# Shaping a nanobody for the archaeal UPF0147 protein DRN49_00640

The starting design is a 126-residue nanobody that sits against a mostly helical surface of its target, the archaeal UPF0147 protein DRN49_00640.

Target sequence: MVEDLSPARGSSLEESSSQSWEEKRDKAVQILEAVANDVGTPRNIRRAAKAAADELFNEKYTPAVRAANAIEMIEEIINDPNMPVFTRTQLWMAISILETIRSMPT

Starting nanobody: QVQLVESGGGLVQAGGSLRLSCAASGNLADILLTGWYRQTPGSQRELVATILLARDSDAGNTNYVDSVKGRFTISGDNAKNTVYLQMSSLKPEDTAVYYCNLRQIPESTGEIYRYWGQGTQVTVSS

The two are predicted to dock like this:
Amino acid sequence: MVEDLSPARGSSLEESSSQSWEEKRDKAVQILEAVANDVGTPRNIRRAAKAAADELFNEKYTPAVRAANAIEMIEEIINDPNMPVFTRTQLWMAISILETIRSMPT
Amino acid sequence: QVQLVESGGGLVQAGGSLRLSCAASGNLADILLTGWYRQTPGSQRELVATILLARDSDAGNTNYVDSVKGRFTISGDNAKNTVYLQMSSLKPEDTAVYYCNLRQIPESTGEIYRYWGQGTQVTVSS
């Protein structure tokens, strides 16, 4: 049986860190896409949530910059008075996750 | 208006523990995003941990940066309008000024407000 984990030592540590932020990314995306796909949610809020989720995969930027941009997109609409209370709570939860990604070294 | 007052900083040996407090007063909304940040001279403030608290919730949603995960615990006490940072297994690199930050949307204005405390020094000697 052949070991297929060739460059394990450095990759293992860096992959663990990358997987940590990618796990946080995926949790935030799950929340944002739930908002984006809820046809009961006003259209402007659904668009902002989708745009924020998409930004987290924008490979032009570092994960920290992606998170900062996504937070800005959410903050532009999170104070909308027509937003359902549970939707606002979900968007705050997404922001709280994204703040930990925003803090990563750029 | 909201005021944040941090306390609990000080000098501690490596491996030691401290508990920071952030007491909030004023007109607090039902949902508060509170965070601890830290800053060394010449650097930007960096996030340490967040807690999302609803005034009537039994639990807060918490998140940590990787460098403190497993060593620091953020928690809240709604009765006292206070958020804590329990720091254990402290290292010299944890030395910084620690700031409390609060974000909310008061119903009276409907706008996002951000508040900072004045900071409390934590020094970890080797």
């Amino acid at each position: 049986m052949v070991e297929d984990l060739s460059p394990a030592r450095g990759s293992s540590l860096e992959e663990s860190s990358s997987q940590s932020w990618e796990e946080k990314r995926d949790k935030a995306v799950q929340i944002l896409e739930a908002v984006a796909n809820d046809v009961g949610t006003p259209r402007n809020i659904r668009r902002a949530a989708k745009a924020a989720a998409d930004e987290l995969f924008n490979e032009k930027y570092t994960p920290a910059v992606r998170a900062a941009n996504a937070i800005e997109m959410i903050e532009e609409i999170i104070n909308d008075p027509n937003m359902p209370v549970f939707t606002r709570t979900q968007l705050w939860m997404a922001i709280s996750i994204l703040e930990t990604i925003r803090s990563m070294p750029t | 208006q909201v005021q944040l007052v941090e306390s609990g900083g000080g000098l501690v040996q490596a491996g030691g523990s401290l508990r920071l407090s952030c007491a909030a007063s004023g007109n607090l909304a039902d949902i508060l995003l509170t965070g601890w940040y830290r800053q060394t001279p010449g650097s930007q403030r960096e996030l340490v941990a967040t807690i999302l608290l609803a005034r009537d919730s039994d639990a807060g949603n918490t998140n940590y940066v990787d460098s403190v995960k497993g060593r620091f615990t953020i928690s809240g006490d709604n009765a006292k309008n206070t958020v804590y940072l329990q720091m254990s297994s402290l290292k010299p690199e944890d030395t910084a000024v620690y700031y409390c930050n609060l974000r909310q949307i008061p119903e009276s204005t409907g706008e996002i407000y951000r508040y900072w405390g004045q900071g409390t020094q934590v020094t970890v000697s080797s």

Numbering runs sequentially along each chain and follows no antibody scheme. The binder's Ile31 and Leu33 (CDR1), Leu52 (CDR2), and Arg103 and Ile105 (CDR3) gather around target Trp92. CDR3 also reaches target Glu75, Ile78, Asn79 and Glu99, while the framework adds contacts such as a salt bridge from binder Asp66 to target Lys24.

All structures and outcomes here come from computational predictions of the interface, not from measurements. Each step tests a replacement in the binder against the baseline, the best design so far.

## Step 1

Problem: Arg103Asn, in CDR3, would impair recognition of the target. True?

Solution: True, predicted recognition is severely impaired. Arg103 forms salt bridges with target Glu75 and Glu99 and rests against Trp92, despite the nearby positive charge of target Arg102. Short, neutral asparagine probably cannot span these partners, and the variant has no reliable placement. Arginine stays.

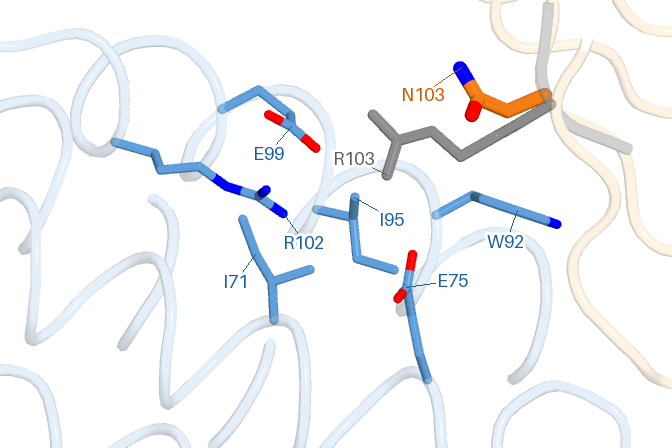
Arg103Asn laid onto the baseline pose (old side chain gray, new orange), with target Glu75, Trp92, Glu99 and Arg102 in blue. In every panel, a dashed line is a polar contact in that particular model; the text goes by what most predictions agree on, which may be fewer bonds.

## Step 2

Problem: What would you expect if Ile31Gln were applied to CDR1?

Solution: Expect much stronger binding, probably. Isoleucine only touches target Trp92. Glutamine keeps that packing, reaches Arg88, and hydrogen-bonds to Thr89, Trp92 and the Val85 backbone, suggesting that its amide satisfies polar groups a hydrocarbon cannot. Among other shifts, binder Thr50 gains a hydrogen bond to target Ser96. This variant becomes the baseline.

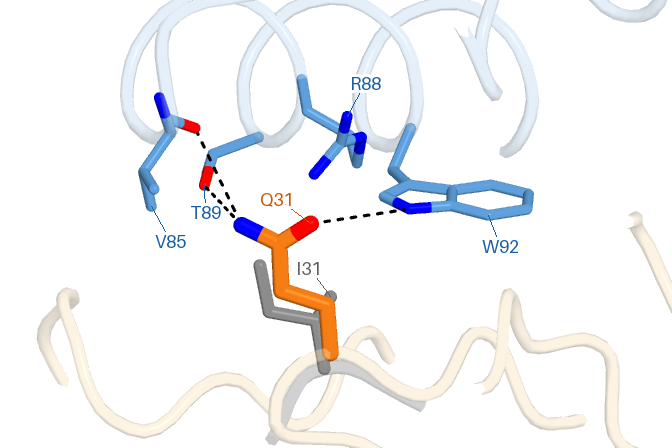
Ile31Gln with target Val85, Arg88, Thr89 and Trp92.

## Step 3

Problem: Ile105Ser, in CDR3: keep or toss, binding-wise?

Solution: Toss; predicted binding worsens. Isoleucine nestles among target Ile78, Asn79 and Trp92, whereas serine only grazes the latter two. A small polar side chain probably leaves this partly hydrophobic space underfilled.

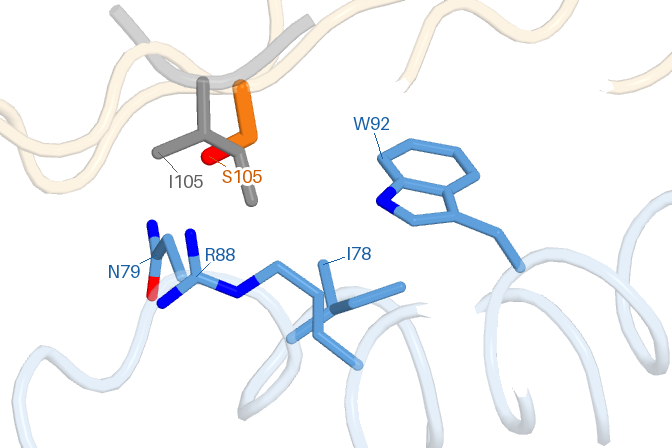
Ile105Ser with target Ile78, Asn79, Arg88 and Trp92.

## Step 4

Problem: Suppose Gln104Glu were swapped into CDR3. Would that be an upgrade for binding?

Solution: No, the prediction is more of a wash. Neither residue makes lasting contact with the target, which may be why the added negative charge matters little. The baseline stands.

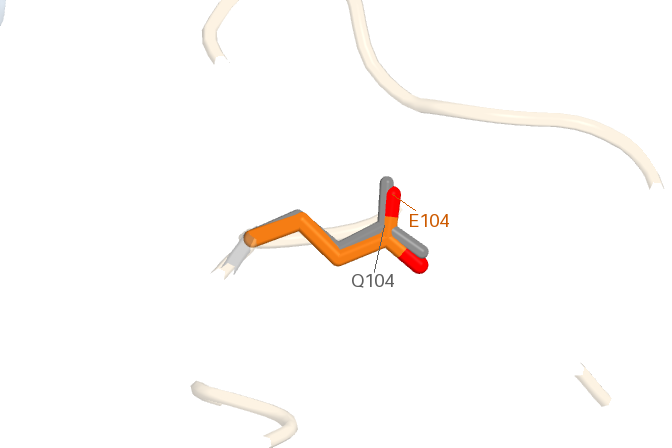
Gln104Glu, with no target residue near enough to be drawn.

## Step 5

Problem: Does the CDR3 variant Ile105Met bind less or more avidly than the baseline?

Solution: Far less avidly, as modelled, so it is dropped. Methionine meets target Ile78, Asn79 and Arg88 but loses Trp92, while binder Gln31 loses its Arg88 packing and its hydrogen bond to Trp92. Hydrophobic character alone appears insufficient here.

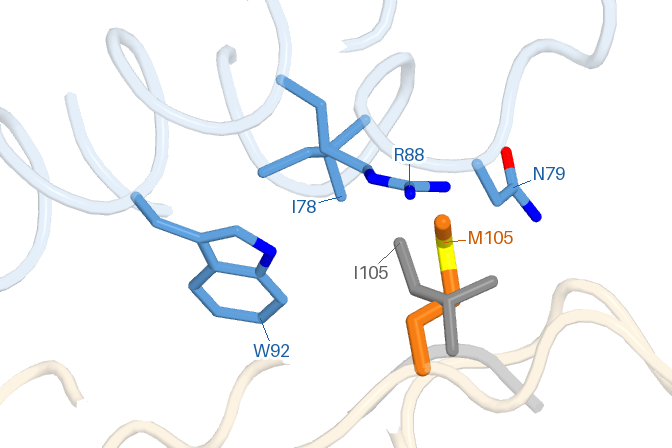
Ile105Met with target Ile78, Asn79, Arg88 and Trp92.

## Step 6

Problem: Arg103Tyr, in CDR3, would impair recognition of the target. True?

Solution: True, computed recognition falls sharply, and no dependable bound arrangement emerges. A ring could in principle lie against target Trp92, but it cannot supply the charge that pairs with Glu75 and Glu99. The baseline keeps arginine.

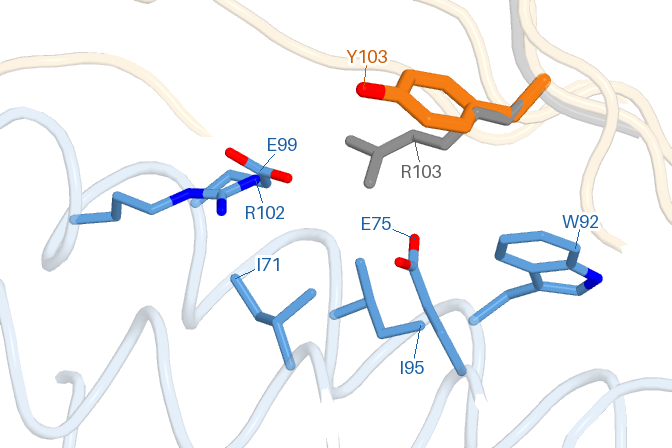
Arg103Tyr laid onto the baseline pose, with target Glu75, Trp92, Glu99 and Arg102.

## Step 7

Problem: What would you expect if Arg114Ala were applied to CDR3?

Solution: Expect much weaker binding, likely. Alanine removes a salt bridge to target Glu75, and the binder's position becomes uncertain. That charge pair may help anchor the loop, and arginine remains.

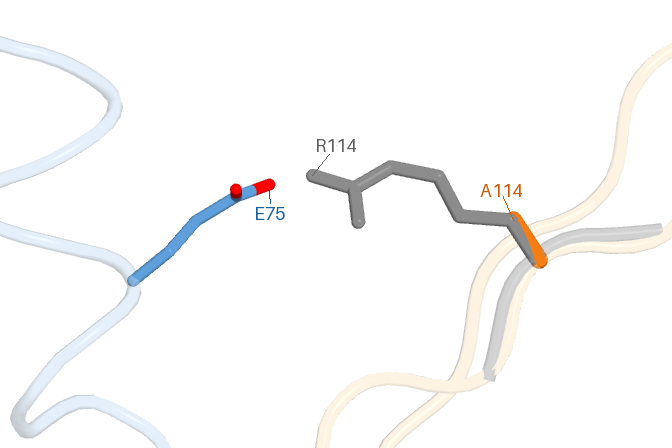
Arg114Ala laid onto the baseline pose, with target Glu75.

## Step 8

Problem: Leu52Ala, in CDR2: keep or toss, binding-wise?

Solution: Either. Predicted binding is about the same, so the baseline retains leucine. Alanine still touches target Trp92 and adds Met93. Binder Thr50 engages target Ser96 more fully while binder Gln31 lets go of Trp92, so gains and losses may cancel.

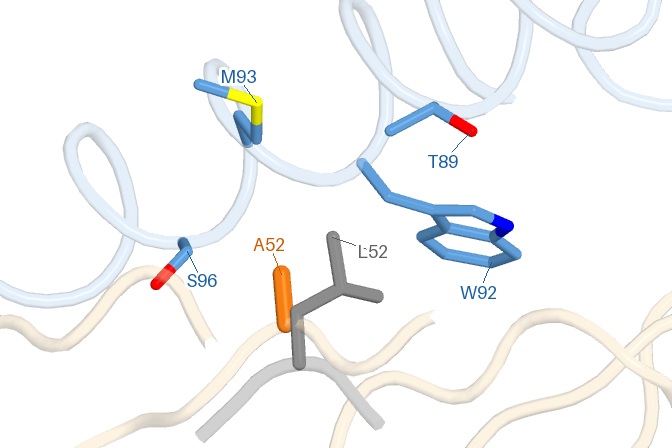
Leu52Ala with target Thr89, Trp92, Met93 and Ser96.

## Step 9

Problem: Suppose Gln31Thr were swapped into CDR1. Would that be an upgrade?

Solution: No, a predicted downgrade. Threonine only brushes target Thr89 and Trp92, giving up glutamine's hydrogen bonds, and binder Thr50 loses its bond to target Ser96. Polarity seems useful here only with enough reach. Glutamine stays.

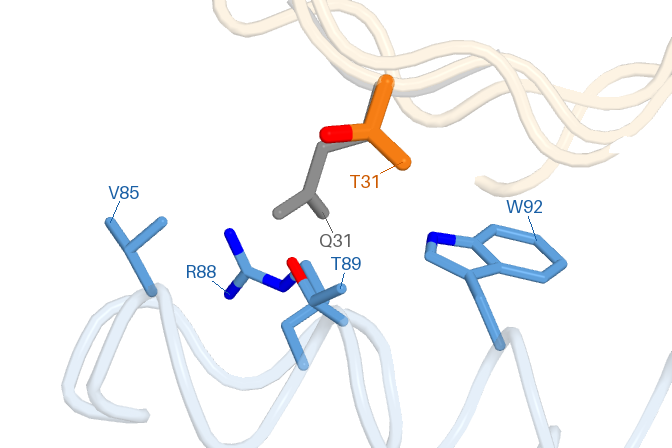
Gln31Thr with target Val85, Arg88, Thr89 and Trp92.

## Step 10

Problem: Can you tell whether the CDR3 variant Ile112Tyr binds less or more avidly than the baseline?

Solution: More avidly, by prediction. Tyrosine preserves isoleucine's packing against target Glu75 and Ile78, extends to Trp92, and hydrogen-bonds to Glu75. A ring with a polar tip plausibly suits this border between hydrophobic and acidic surface. Contact with target Arg88 also passes from binder Gln31 to Ile105. The new baseline carries Ile31Gln + Ile112Tyr.

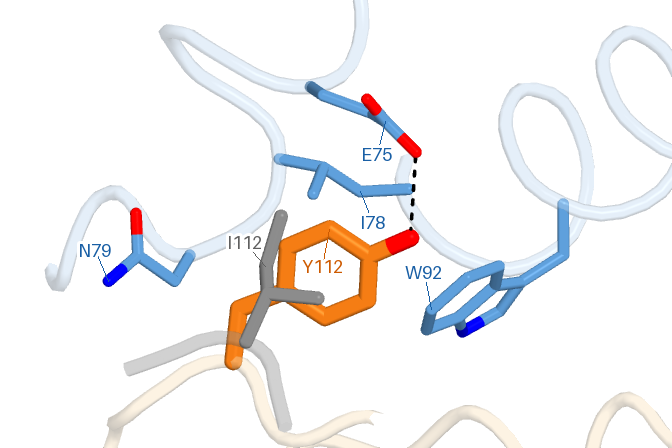
Ile112Tyr with target Glu75, Ile78, Asn79 and Trp92.

## Step 11

Problem: Arg114Lys, in CDR3, would impair recognition of the target. True?

Solution: Not true; modelled recognition stays roughly steady. Lysine preserves the salt bridge to target Glu75. Together with the alanine result, this suggests that positive charge matters more than which group carries it. The baseline is unchanged.

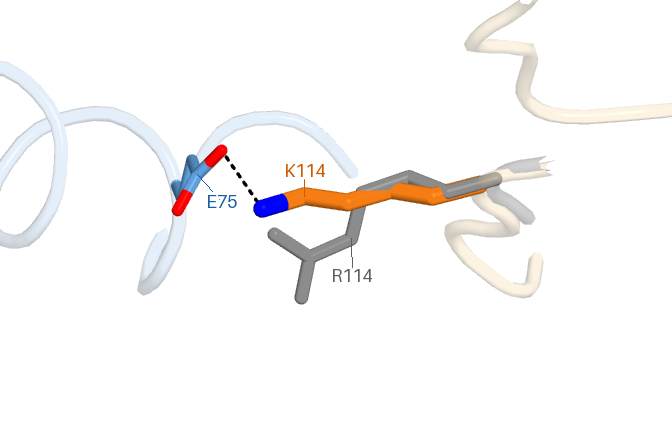
Arg114Lys with target Glu75.

## Step 12

Problem: What would you expect if Gly110Asn were applied to CDR3?

Solution: Expect roughly unchanged binding. The binder's backbone still hydrogen-bonds to target Asn79, and the new side chain bonds to that residue's backbone. The contacts do not explain why this addition brings no clear gain. Glycine remains.

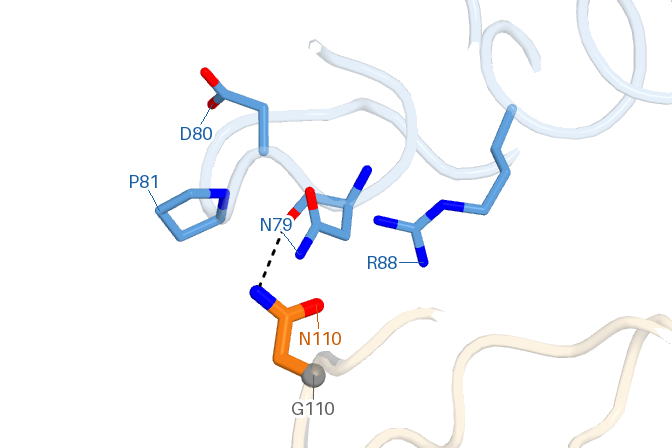
Gly110Asn with target Asn79, Asp80, Pro81 and Arg88.

## Step 13

Problem: Ile105Leu, in CDR3: keep or toss, binding-wise?

Solution: Toss; predicted binding worsens greatly. Leucine holds on to target Asn79 and Arg88 but loses Ile78 and Trp92, and the backbone bond from binder Gly110 to Asn79 disappears. Since leucine and isoleucine are the same size, the position of the branch probably decides the fit.

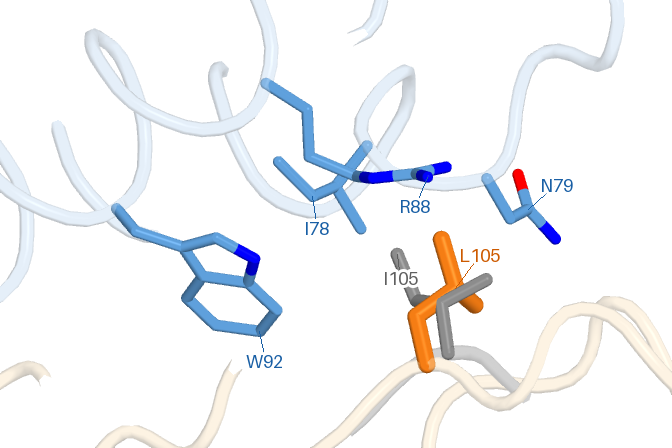
Ile105Leu with target Ile78, Asn79, Arg88 and Trp92.

## Step 14

Problem: Suppose Thr50Trp were swapped into CDR2. Would that be an upgrade?

Solution: No, a steep computed downgrade. Threonine hydrogen-bonds to target Ser96, whereas the tryptophan variant cannot be placed with confidence. Its large ring may crowd the target helix. Threonine stays.

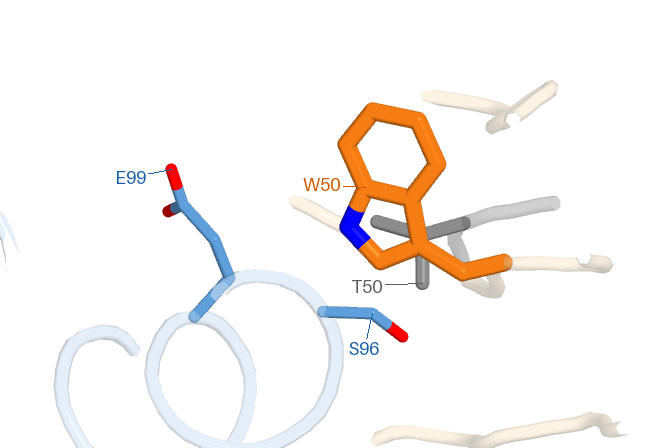
Thr50Trp with target Ser96 and Glu99.

## Step 15

Problem: With binder Tyr112 now present, does the Arg103Tyr variant bind less or more avidly than the baseline?

Solution: Far less avidly in the prediction, again without a trustworthy pose. Tyr112 apparently cannot make up for losing arginine's salt bridges to target Glu75 and Glu99. The baseline holds.

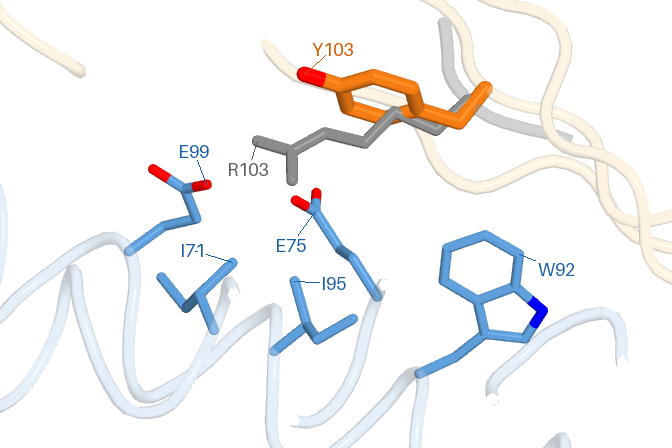
Arg103Tyr laid onto the baseline pose, with target Ile71, Glu75, Trp92, Ile95 and Glu99.

## Step 16

Problem: Ile105Phe, in CDR3, would impair recognition of the target. True?

Solution: True, predicted recognition suffers badly, and the binder finds no convincing position. The space isoleucine fills among target Ile78, Asn79, Arg88 and Trp92 may be too tight for a rigid ring. Isoleucine is retained.

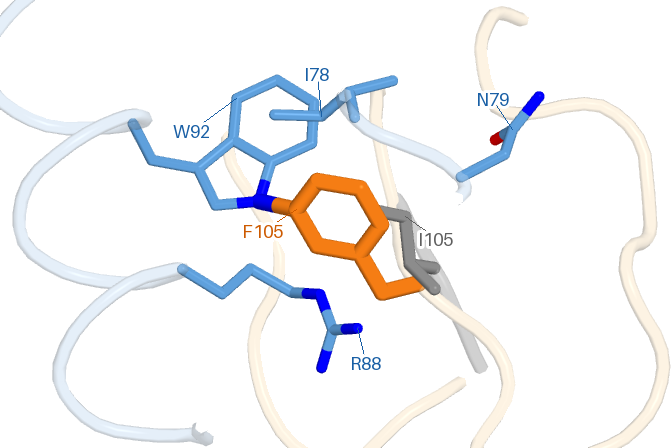
Ile105Phe with target Ile78, Asn79, Arg88 and Trp92.

## Step 17

Problem: What would you expect if Ile105Gln were applied to CDR3?

Solution: Expect much weaker binding, likely. Glutamine still lies against target Arg88 and Trp92 but trades packing on Ile78 and Asn79 for a hydrogen bond to the Ile78 backbone. Binder Tyr112 gains a backbone bond to target Asn79, while binder Thr50, Asn61 and Gly110 lose contacts. The new bonds apparently do not repay those losses, and the replacement is discarded.

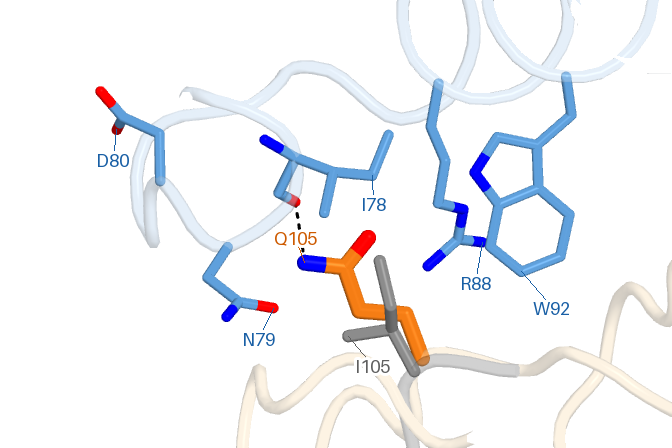
Ile105Gln with target Ile78, Asn79, Asp80, Arg88 and Trp92.

## The resulting design

The best design is Ile31Gln + Ile112Tyr, which has a confidently modelled interface and is predicted to bind far better than the start.

Final sequence: QVQLVESGGGLVQAGGSLRLSCAASGNLADQLLTGWYRQTPGSQRELVATILLARDSDAGNTNYVDSVKGRFTISGDNAKNTVYLQMSSLKPEDTAVYYCNLRQIPESTGEYYRYWGQGTQVTVSS

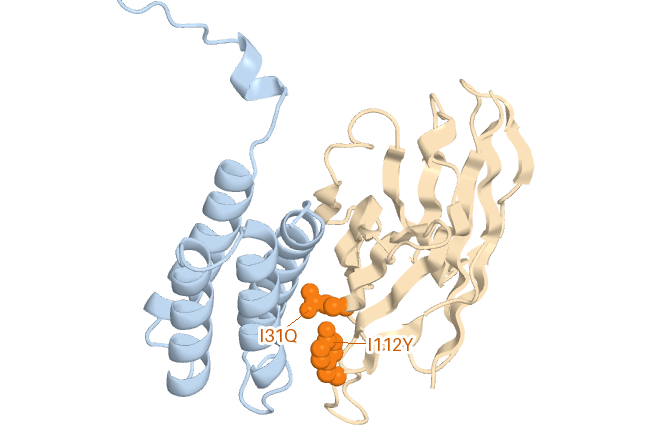
The final complex, target pale blue and binder pale orange, with the side chains from Ile31Gln + Ile112Tyr as orange spheres.

## What this target wants

The predictions favor a binder that surrounds target Trp92 and meets the nearby Glu75 and Glu99 with positive charge, using arginine at binder position 103 and arginine or lysine at 114. They favor glutamine at 31, long enough to hydrogen-bond to target Thr89, and tyrosine at 112, which combines packing with a bond to Glu75. At binder position 105, isoleucine outperforms every alternative tried, probably because of its shape.

Binder positions 52, 104 and 110 each tolerate the one replacement tested. The predictions argue against removing the charge at 103 or 114, shortening 31 to threonine, reshaping 105 even to leucine, or putting a side chain as bulky as tryptophan at 50.